# Shaping a minibinder against FlgN

The target is the FlgN protein from Sporomusaceae, possibly a single domain of it: MNDAALQVKWQDYLFLTEEMKKFLQKNELDMFLSLLDQREAIQKEIQAAKEDHPFYVSTEGRALLCNIQQANQAMMMSFQMVFNGLRKRENISNAYEGMVSVTGTFLNRNT

The starting design is a minibinder of 93 residues: GSEERLEELRELAEEKLEEVGDEELAEEFLDALDDFREAVRERDMLQQRLAIFFIGNLINGDGISSPFSDEDREELAEVADRLFEEVEEENAA

Co-folded model of the target and the binder:
């Protein structure tokens, strides 16, 4: 994967992370999960690239990854608020039709 | 079964998080495992999916950096993936 293609993938990752935060703040978990699925698909594509790719040491690469870290941290704060609220409320009727496959979101990926 | 895998993940996480020395992360991780166990016992599929995402974020970080070494992260992820697979199988039964 060339430098520009990898940068686009990380830019999409950032955009999805920011959108995930917005829908968490609206308490729209169906949209959040849909965006999460899209972000996970992009992450698999990114992990196919080499770990030592020149993008990761470039000025543009480091700046983008820093922005992603900040966006993810902010999104996770919103997630925690929703998650804690759901844990305390069994009767919250969020429309999630069921998990397609929890095994499809495995944590251990080629890195 | 899945209860045994959960205890294995808990013990492994306690060991690795003590090495990291981040008590706040340790509390979050152990709380997330408790939340996952509760969701499984209640057969709450949405809560299970959310807990899985949260545990994954704690292990892998923001996709860029992790509080764990690469070796520890892989070990945690392997046990976590086995746990999630075992729960998926139990849910399907």
């Amino acid at each position: 994967m060339n430098d520009a293609a990898l940068q686009v993938k990380w830019q999409d990752y950032l955009f999805l992370t920011e959108e995930m935060k917005k829908f968490l703040q609206k308490n729209e978990l169906d949209m959040f999960l849909s965006l999460l699925d899209q972000r996970e698909a992009i992450q698999k594509e990114i992990q196919a690239a080499k770990e030592d790719h020149p993008f990761y040491v470039s000025t543009e690469g480091r700046a983008l990854l820093c922005n992603i870290q900040q966006a993810n941290q902010a999104m996770m704060m919103s997630f925690q608020m929703v998650f804690n609220g759901l844990r305390k409320r069994e009767n919250i009727s969020n429309a999630y039709e069921g998990m397609v496959s929890v095994t499809g979101t495995f944590l251990n990926r080629n890195t | 079964g899945s209860e045994e895998r959960l205890e294995e993940l808990r013990e492994l996480a306690e060991e690795k998080l003590e090495e990291v020395g981040d008590e706040e992360l340790a509390e979050e991780f152990l709380d997330a495992l408790d939340d996952f166990r509760e969701a499984v016992r209640e057969r709450d599929m949405l809560q299970q999916r959310l807990a899985i995402f949260f545990i994954g974020n704690l292990i892998n970080g923001d996709g860029i950096s992790s509080p764990f070494s690469d070796e520890d992260r892989e070990e945690l992820a392997e046990v976590a993936d086995r746990l999630f697979e075992e729960v998926e199988e139990e849910n399907a039964a």

The site lies on the target's helices. Binder helix 3 lays L50, F53 and F54 against a hydrophobic surface that includes target F32, L36, M76, F79 and F83. Helix 2 reaches target F83 and R87, and the loop after helix 3 meets the region around target Q69.

All structures and effects on binding here are computed, so they are informed guesses rather than measurements. Every mutation is in the binder, and each mutant is made from, and compared with, the best design so far, called the baseline.

## Helices 2 and 3

Problem: After M45→R, is the binder predicted to attach better than before?

Solution: No, it is predicted to attach about as before, and the baseline stands. Position 45 on helix 3 makes no lasting contact with the target as either methionine or arginine, so the new charge has no steady partner. Binder E42 is no longer close to the like-charged target E90, but this brings no evident benefit.

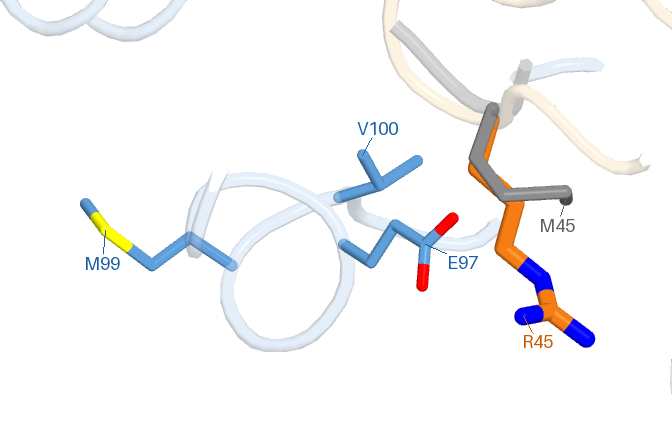
M45→R near target E97, M99 and V100, with the old side chain in gray, the new one in orange and target residues in blue. Each close-up shows one of several predicted models, with close polar atoms joined by dashes; some don't hold up in repeat predictions, and the text doesn't count them.

Problem: True or false: D35→H with E85→Y would boost predicted affinity.

Solution: False; predicted affinity stays level, and neither mutation is kept. On helix 2, D35 rests against target F83 and R87 and forms a salt bridge with the arginine. Histidine touches the same residues without the bridge, while position 85 on helix 4 stays out of contact. The bridge appears dispensable, at least in this pairing.

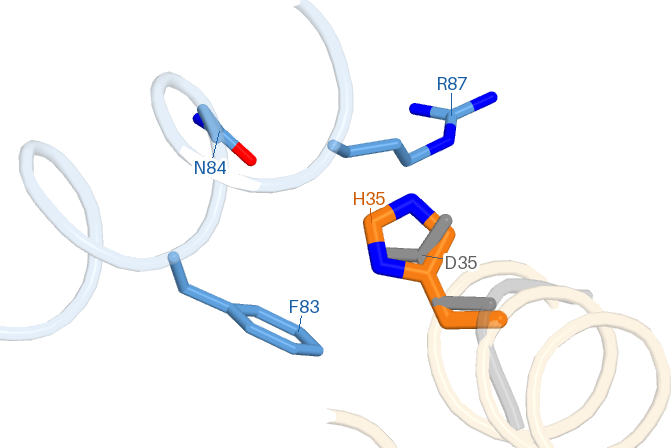
D35→H with target F83, N84 and R87.

Problem: How would L50→M change the binder's engagement with the target?

Solution: Modelled engagement is essentially unchanged, so leucine stays. L50, on helix 3, nestles among target F32, F79 and F83. Methionine keeps those contacts and also reaches target L29. A flexible hydrophobic chain of similar size can plausibly fill the same space, though its extra reach earns nothing.

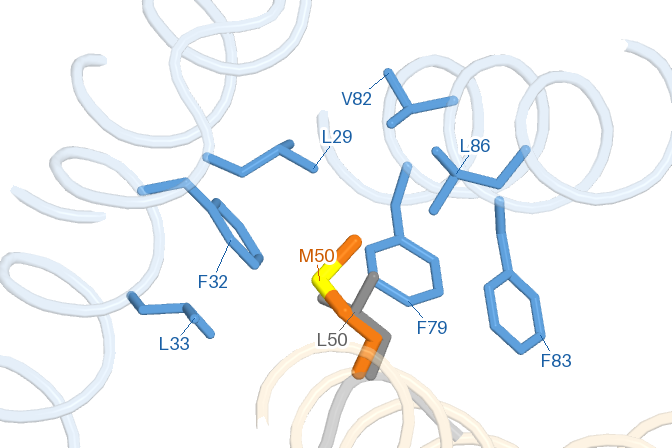
L50→M among target L29, F32, L33, F79 and F83.

Problem: Should M45→K with F54→Q be carried forward?

Solution: There is no need; predicted binding seems unaffected, and the baseline is retained. Position 45 again has no steady partner. F54, on helix 3, spreads over target M76, F79, Q80 and F83, whereas glutamine touches only F79. Giving up so much packing would normally be costly, and the contacts do not explain why this mutant holds level.

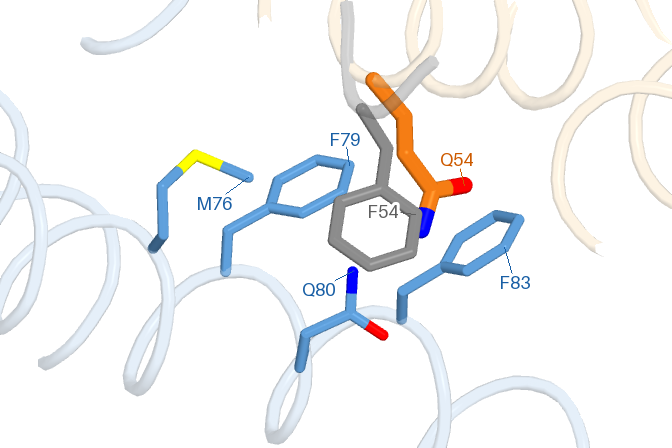
F54→Q with target M76, F79, Q80 and F83.

Problem: With L50→I, would you expect a stronger or weaker binder?

Solution: A weaker one is predicted, and the mutation is dropped. Isoleucine keeps target F79 and F83 but loses F32. The binder also shifts, bringing its E74 near the like-charged target E51. Isoleucine has the same atoms as leucine but branches closer to the backbone, so shape is the likely problem.

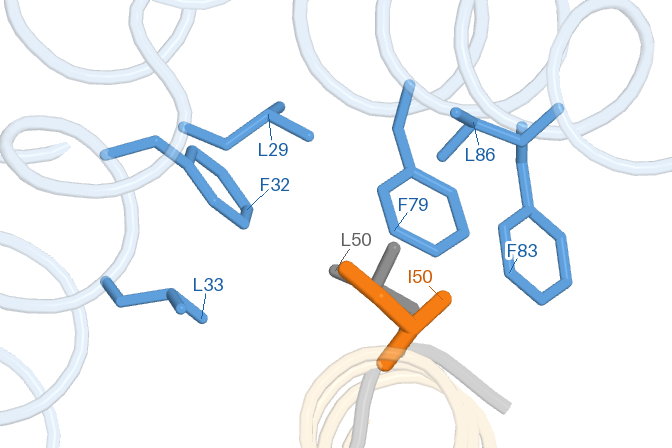
L50→I among target L29, F32, L33, F79 and F83.

Problem: If the baseline acquires M45→W and N57→F, which way would binding move?

Solution: Probably nowhere; the prediction is flat and the baseline stays. Even tryptophan finds no stable contact from position 45. On helix 3, N57 hydrogen-bonds to target N72 and leans on M76, and phenylalanine keeps only the M76 contact. The pose moves, with binder D62 leaving target N72 and binder I64 leaving target I68. The larger hydrophobic surface at 57 may offset these losses, but the pair cannot establish that.

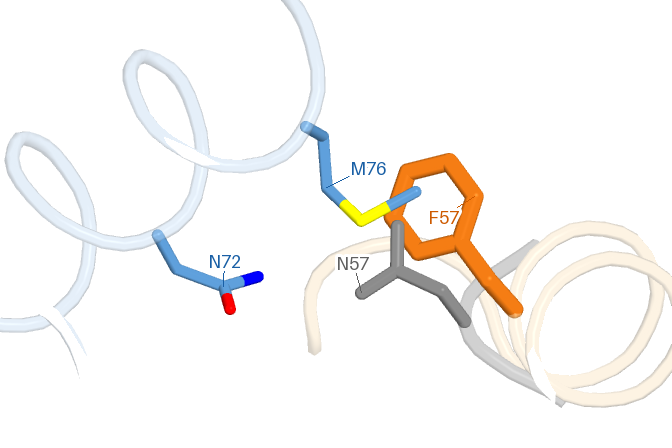
N57→F with target N72 and M76.

## The loop and the flanking helices

Problem: Is the binder expected to hold the target better after R73→T?

Solution: No, its predicted hold is much the same, and the mutation is set aside. Neither arginine nor threonine at this helix 4 position contacts the target consistently, so removing the charge costs no interaction and creates none.

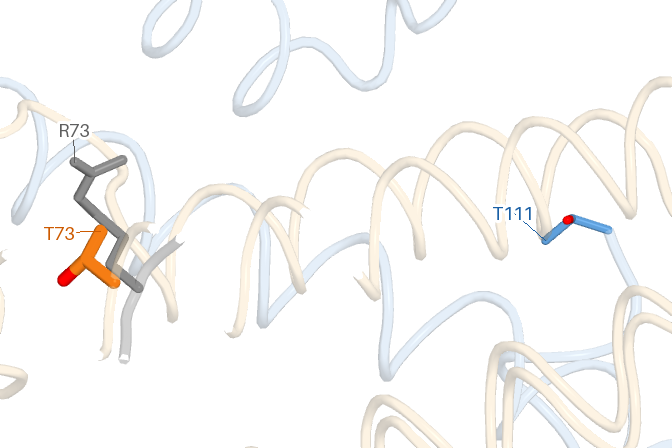
R73→T with target T111.

Problem: True or false: D35→E with G63→L would raise predicted affinity.

Solution: True; predicted affinity goes up, and this mutant becomes the baseline. Like aspartate, E35 lies against target F83 and R87 and forms the salt bridge. In the loop, G63 only grazes target W10, Y13 and Q43, whereas leucine settles against the rings of W10 and Y13. Covering aromatic surface with a hydrophobic side chain is the more obvious explanation, although neither mutation is tested alone.

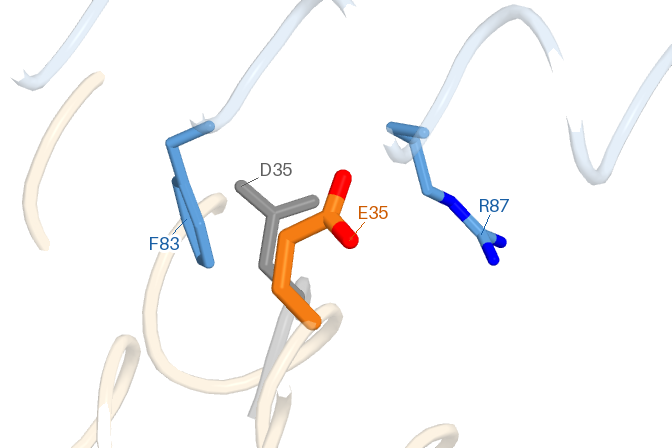
D35→E with target F83 and R87.

## Helix 3 and its surroundings

Problem: What would L50→F do to engagement with the target?

Solution: It weakens modelled engagement, so L50 remains. The ring keeps target F32, F79 and F83 and adds L29 and L33, but the pose changes and binder A51 and F54 both lose touch with target F83. A bulky, rigid group probably props the helix away from its seat. One residue can gain contacts at its neighbours' expense.

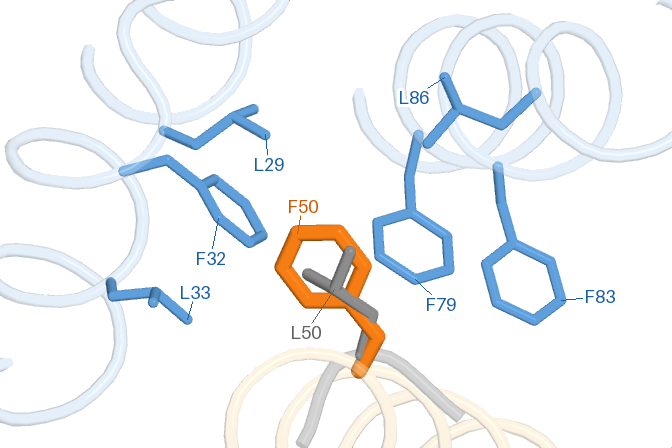
L50→F among target L29, F32, L33, F79 and F83.

Problem: Should L50→E be adopted?

Solution: No; it severely undermines predicted binding. Where leucine sits against target F32, F79 and F83, the glutamate mutant yields no reliable bound structure, so its contacts cannot be read. The likely cause is the cost of taking a carboxylate out of water and placing it among hydrophobic rings.

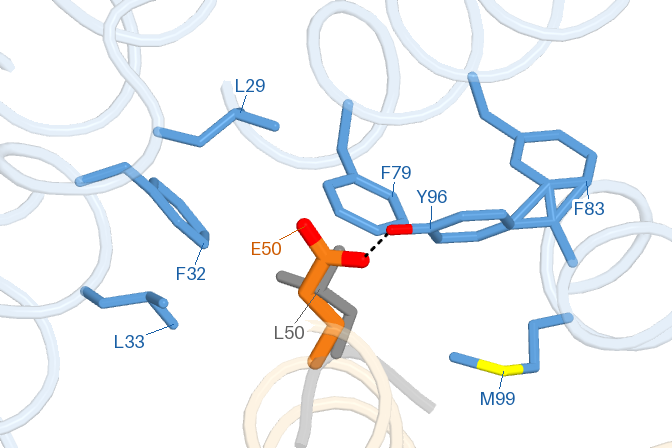
L50→E with target L29, F32, L33, F79 and F83.

Problem: Would E28→Q with N57→Q make a stronger or weaker binder?

Solution: Stronger, by prediction, and both mutations enter the baseline. Position 28 on helix 2 just brushes target Q80 before and after. Q57 keeps the hydrogen bond to target N72 and the contact with M76, while the binder repositions. The longer amide or the removed charge may allow a better fit, but the contacts at these positions are unchanged and do not single out a cause.

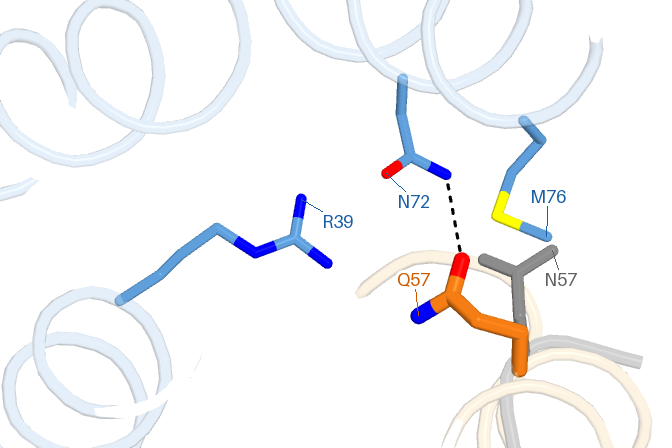
N57→Q with target R39, N72 and M76.

Problem: Suppose the baseline takes on L46→I and R49→Y. In which direction would binding move?

Solution: Steeply downward, according to the prediction, and the pair is discarded. On helix 3, L46 lies against target L29, while R49 touches target L33 and forms salt bridges with D37 and E40. The mutant cannot be placed on the target with any certainty. Tyrosine cannot supply arginine's charge, and isoleucine alters the shape at 46, so either or both could be responsible.

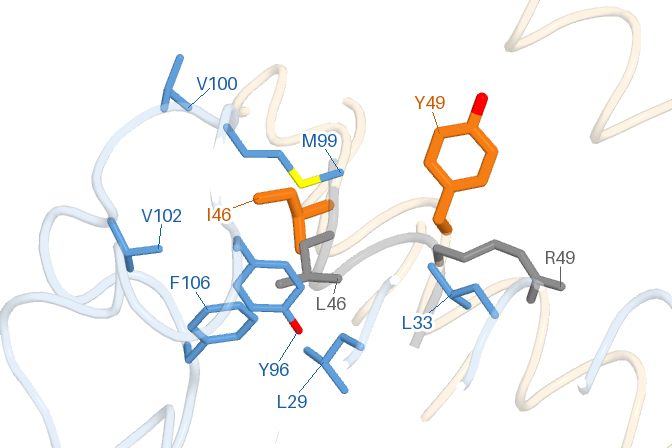
L46→I and R49→Y with target L29, L33, Y96, M99 and V100.

Problem: After V20→I and F54→Q, is the binder predicted to attach better?

Solution: No, it is predicted to attach less well, and the baseline is kept. Position 20 on helix 1 stays clear of the target, and glutamine at 54 again gives up target M76, Q80 and F83, keeping only F79. As the pose shifts, binder E35 loses its bridge to target R87, binder L50 leaves target F32, and binder D70 approaches the like-charged target E51.

Binder S65 gains a hydrogen bond to target Q69 and binder E42 moves away from target E90, evidently without making up the loss. Since F54→Q is tolerated alongside M45→K in the starting design, the decline may depend on V20→I or on the changed baseline.

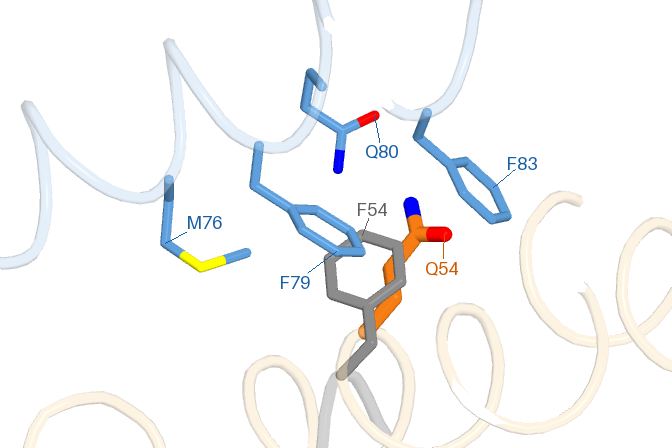
F54→Q beside target M76, F79, Q80 and F83.

Problem: True or false: E74→A would improve predicted affinity.

Solution: False; it stays about level, and E74 is retained. The pose moves, but this helix 4 position has no persistent target contact with either side chain. As with R73→T, removing a charge here seems to matter little.

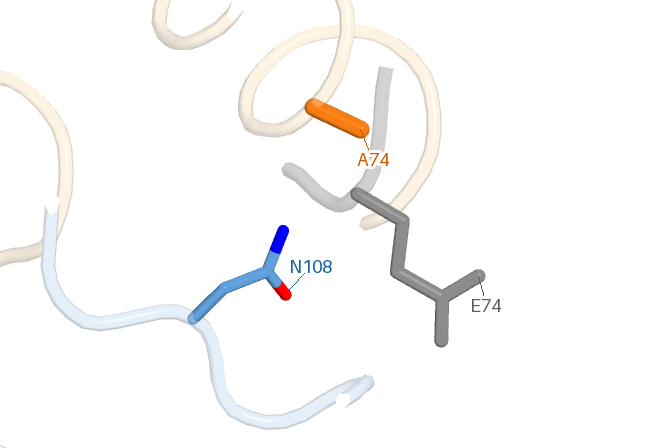
E74→A with target N108.

## Around target F83

Problem: How would A32→V affect the binder's engagement with the target?

Solution: It strengthens modelled engagement and gives a new baseline. Alanine at this helix 2 position has no regular contact with the target, but valine reaches F83. Binder Q28 also gains a hydrogen bond to target Q80. The added methyl groups probably fill a gap beside the ring and help seat helix 2. As a lone mutation, A32→V can take the credit.

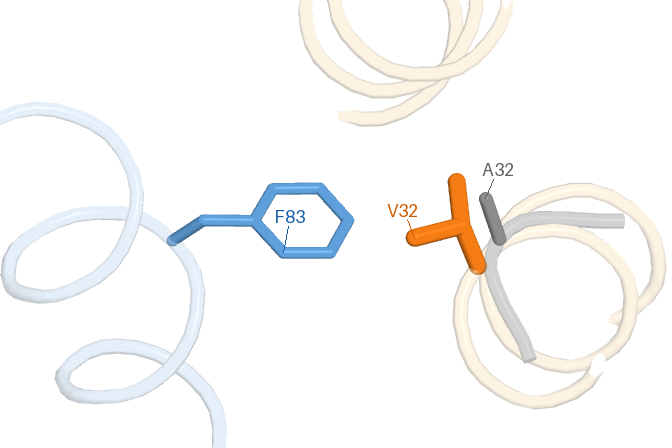
A32→V with target F83.

Problem: Should L50→Q with F54→D go into the design?

Solution: No; predicted binding falls sharply, and no trustworthy complex emerges. In the baseline, these helix 3 residues share target F79 and F83, with L50 also on F32 and F54 on M76 and Q80. An amide and an acid are presumably poor cover for so hydrophobic a surface, though their separate effects are unknown.

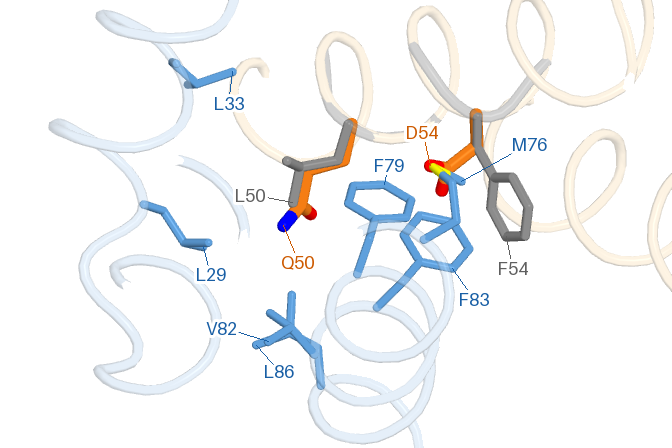
L50→Q and F54→D, overlaid on the baseline's pose, with target L29, L33, M76, F79 and F83.

Problem: With F54→M, is the result expected to be a stronger or weaker binder?

Solution: Weaker, in the prediction, so F54 stays. Methionine keeps target F79 and Q80 but loses M76 and F83, and the binder shifts. In this baseline, a slender hydrophobic chain apparently cannot replace the broad ring. The earlier level result with glutamine suggests that the cost of losing the ring depends on the rest of the design.

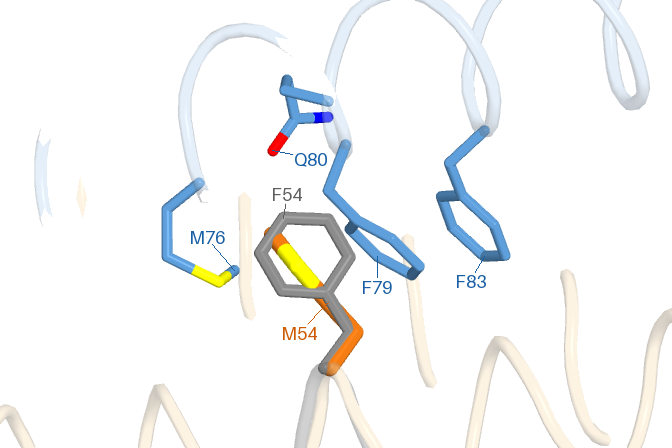
F54→M with target M76, F79, Q80 and F83.

## The whole interface

The best design carries E28→Q, A32→V, D35→E, N57→Q and G63→L. It is predicted to bind far better than the start, with a confidently modelled interface.

Its sequence is: GSEERLEELRELAEEKLEEVGDEELAEQFLDVLDEFREAVRERDMLQQRLAIFFIGQLINGDLISSPFSDEDREELAEVADRLFEEVEEENAA

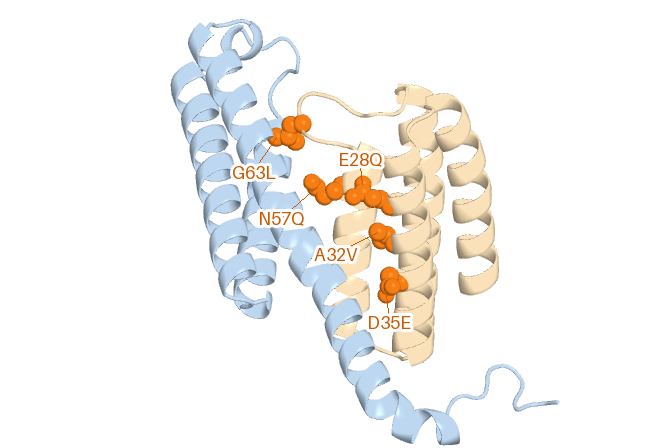
The final complex, with the target in pale blue, the binder in pale orange and side chains that differ from the start as orange spheres.

The predictions favor a hydrophobic core on binder helix 3, with L50, F53 and F54 covering target F32, L36, M75, M76, F79 and F83. Position 50 suits leucine or methionine. Phenylalanine is the safest choice at 54, and F53 makes broad contact but is never varied.

Around that core, they favor a small hydrophobic side chain at binder 32 against target F83. Leucine at 63 on target W10 and Y13, glutamate at 35 opposite R87, and glutamines at 28 and 57 bonding to Q80 and N72 also belong to the favored design, though each arrives as part of a pair. Changes at binder 45, 73, 74 and 85, away from steady contact, show no predicted benefit.

The predictions argue against charge, extra bulk or branching near the backbone at 50, against making 50 and 54 polar together, and against methionine at 54. They also warn against replacing L46 and R49 with isoleucine and tyrosine, even though R49 is not among the final design's steady contacts. The pattern they favor is an intact core, with added contact at its edges.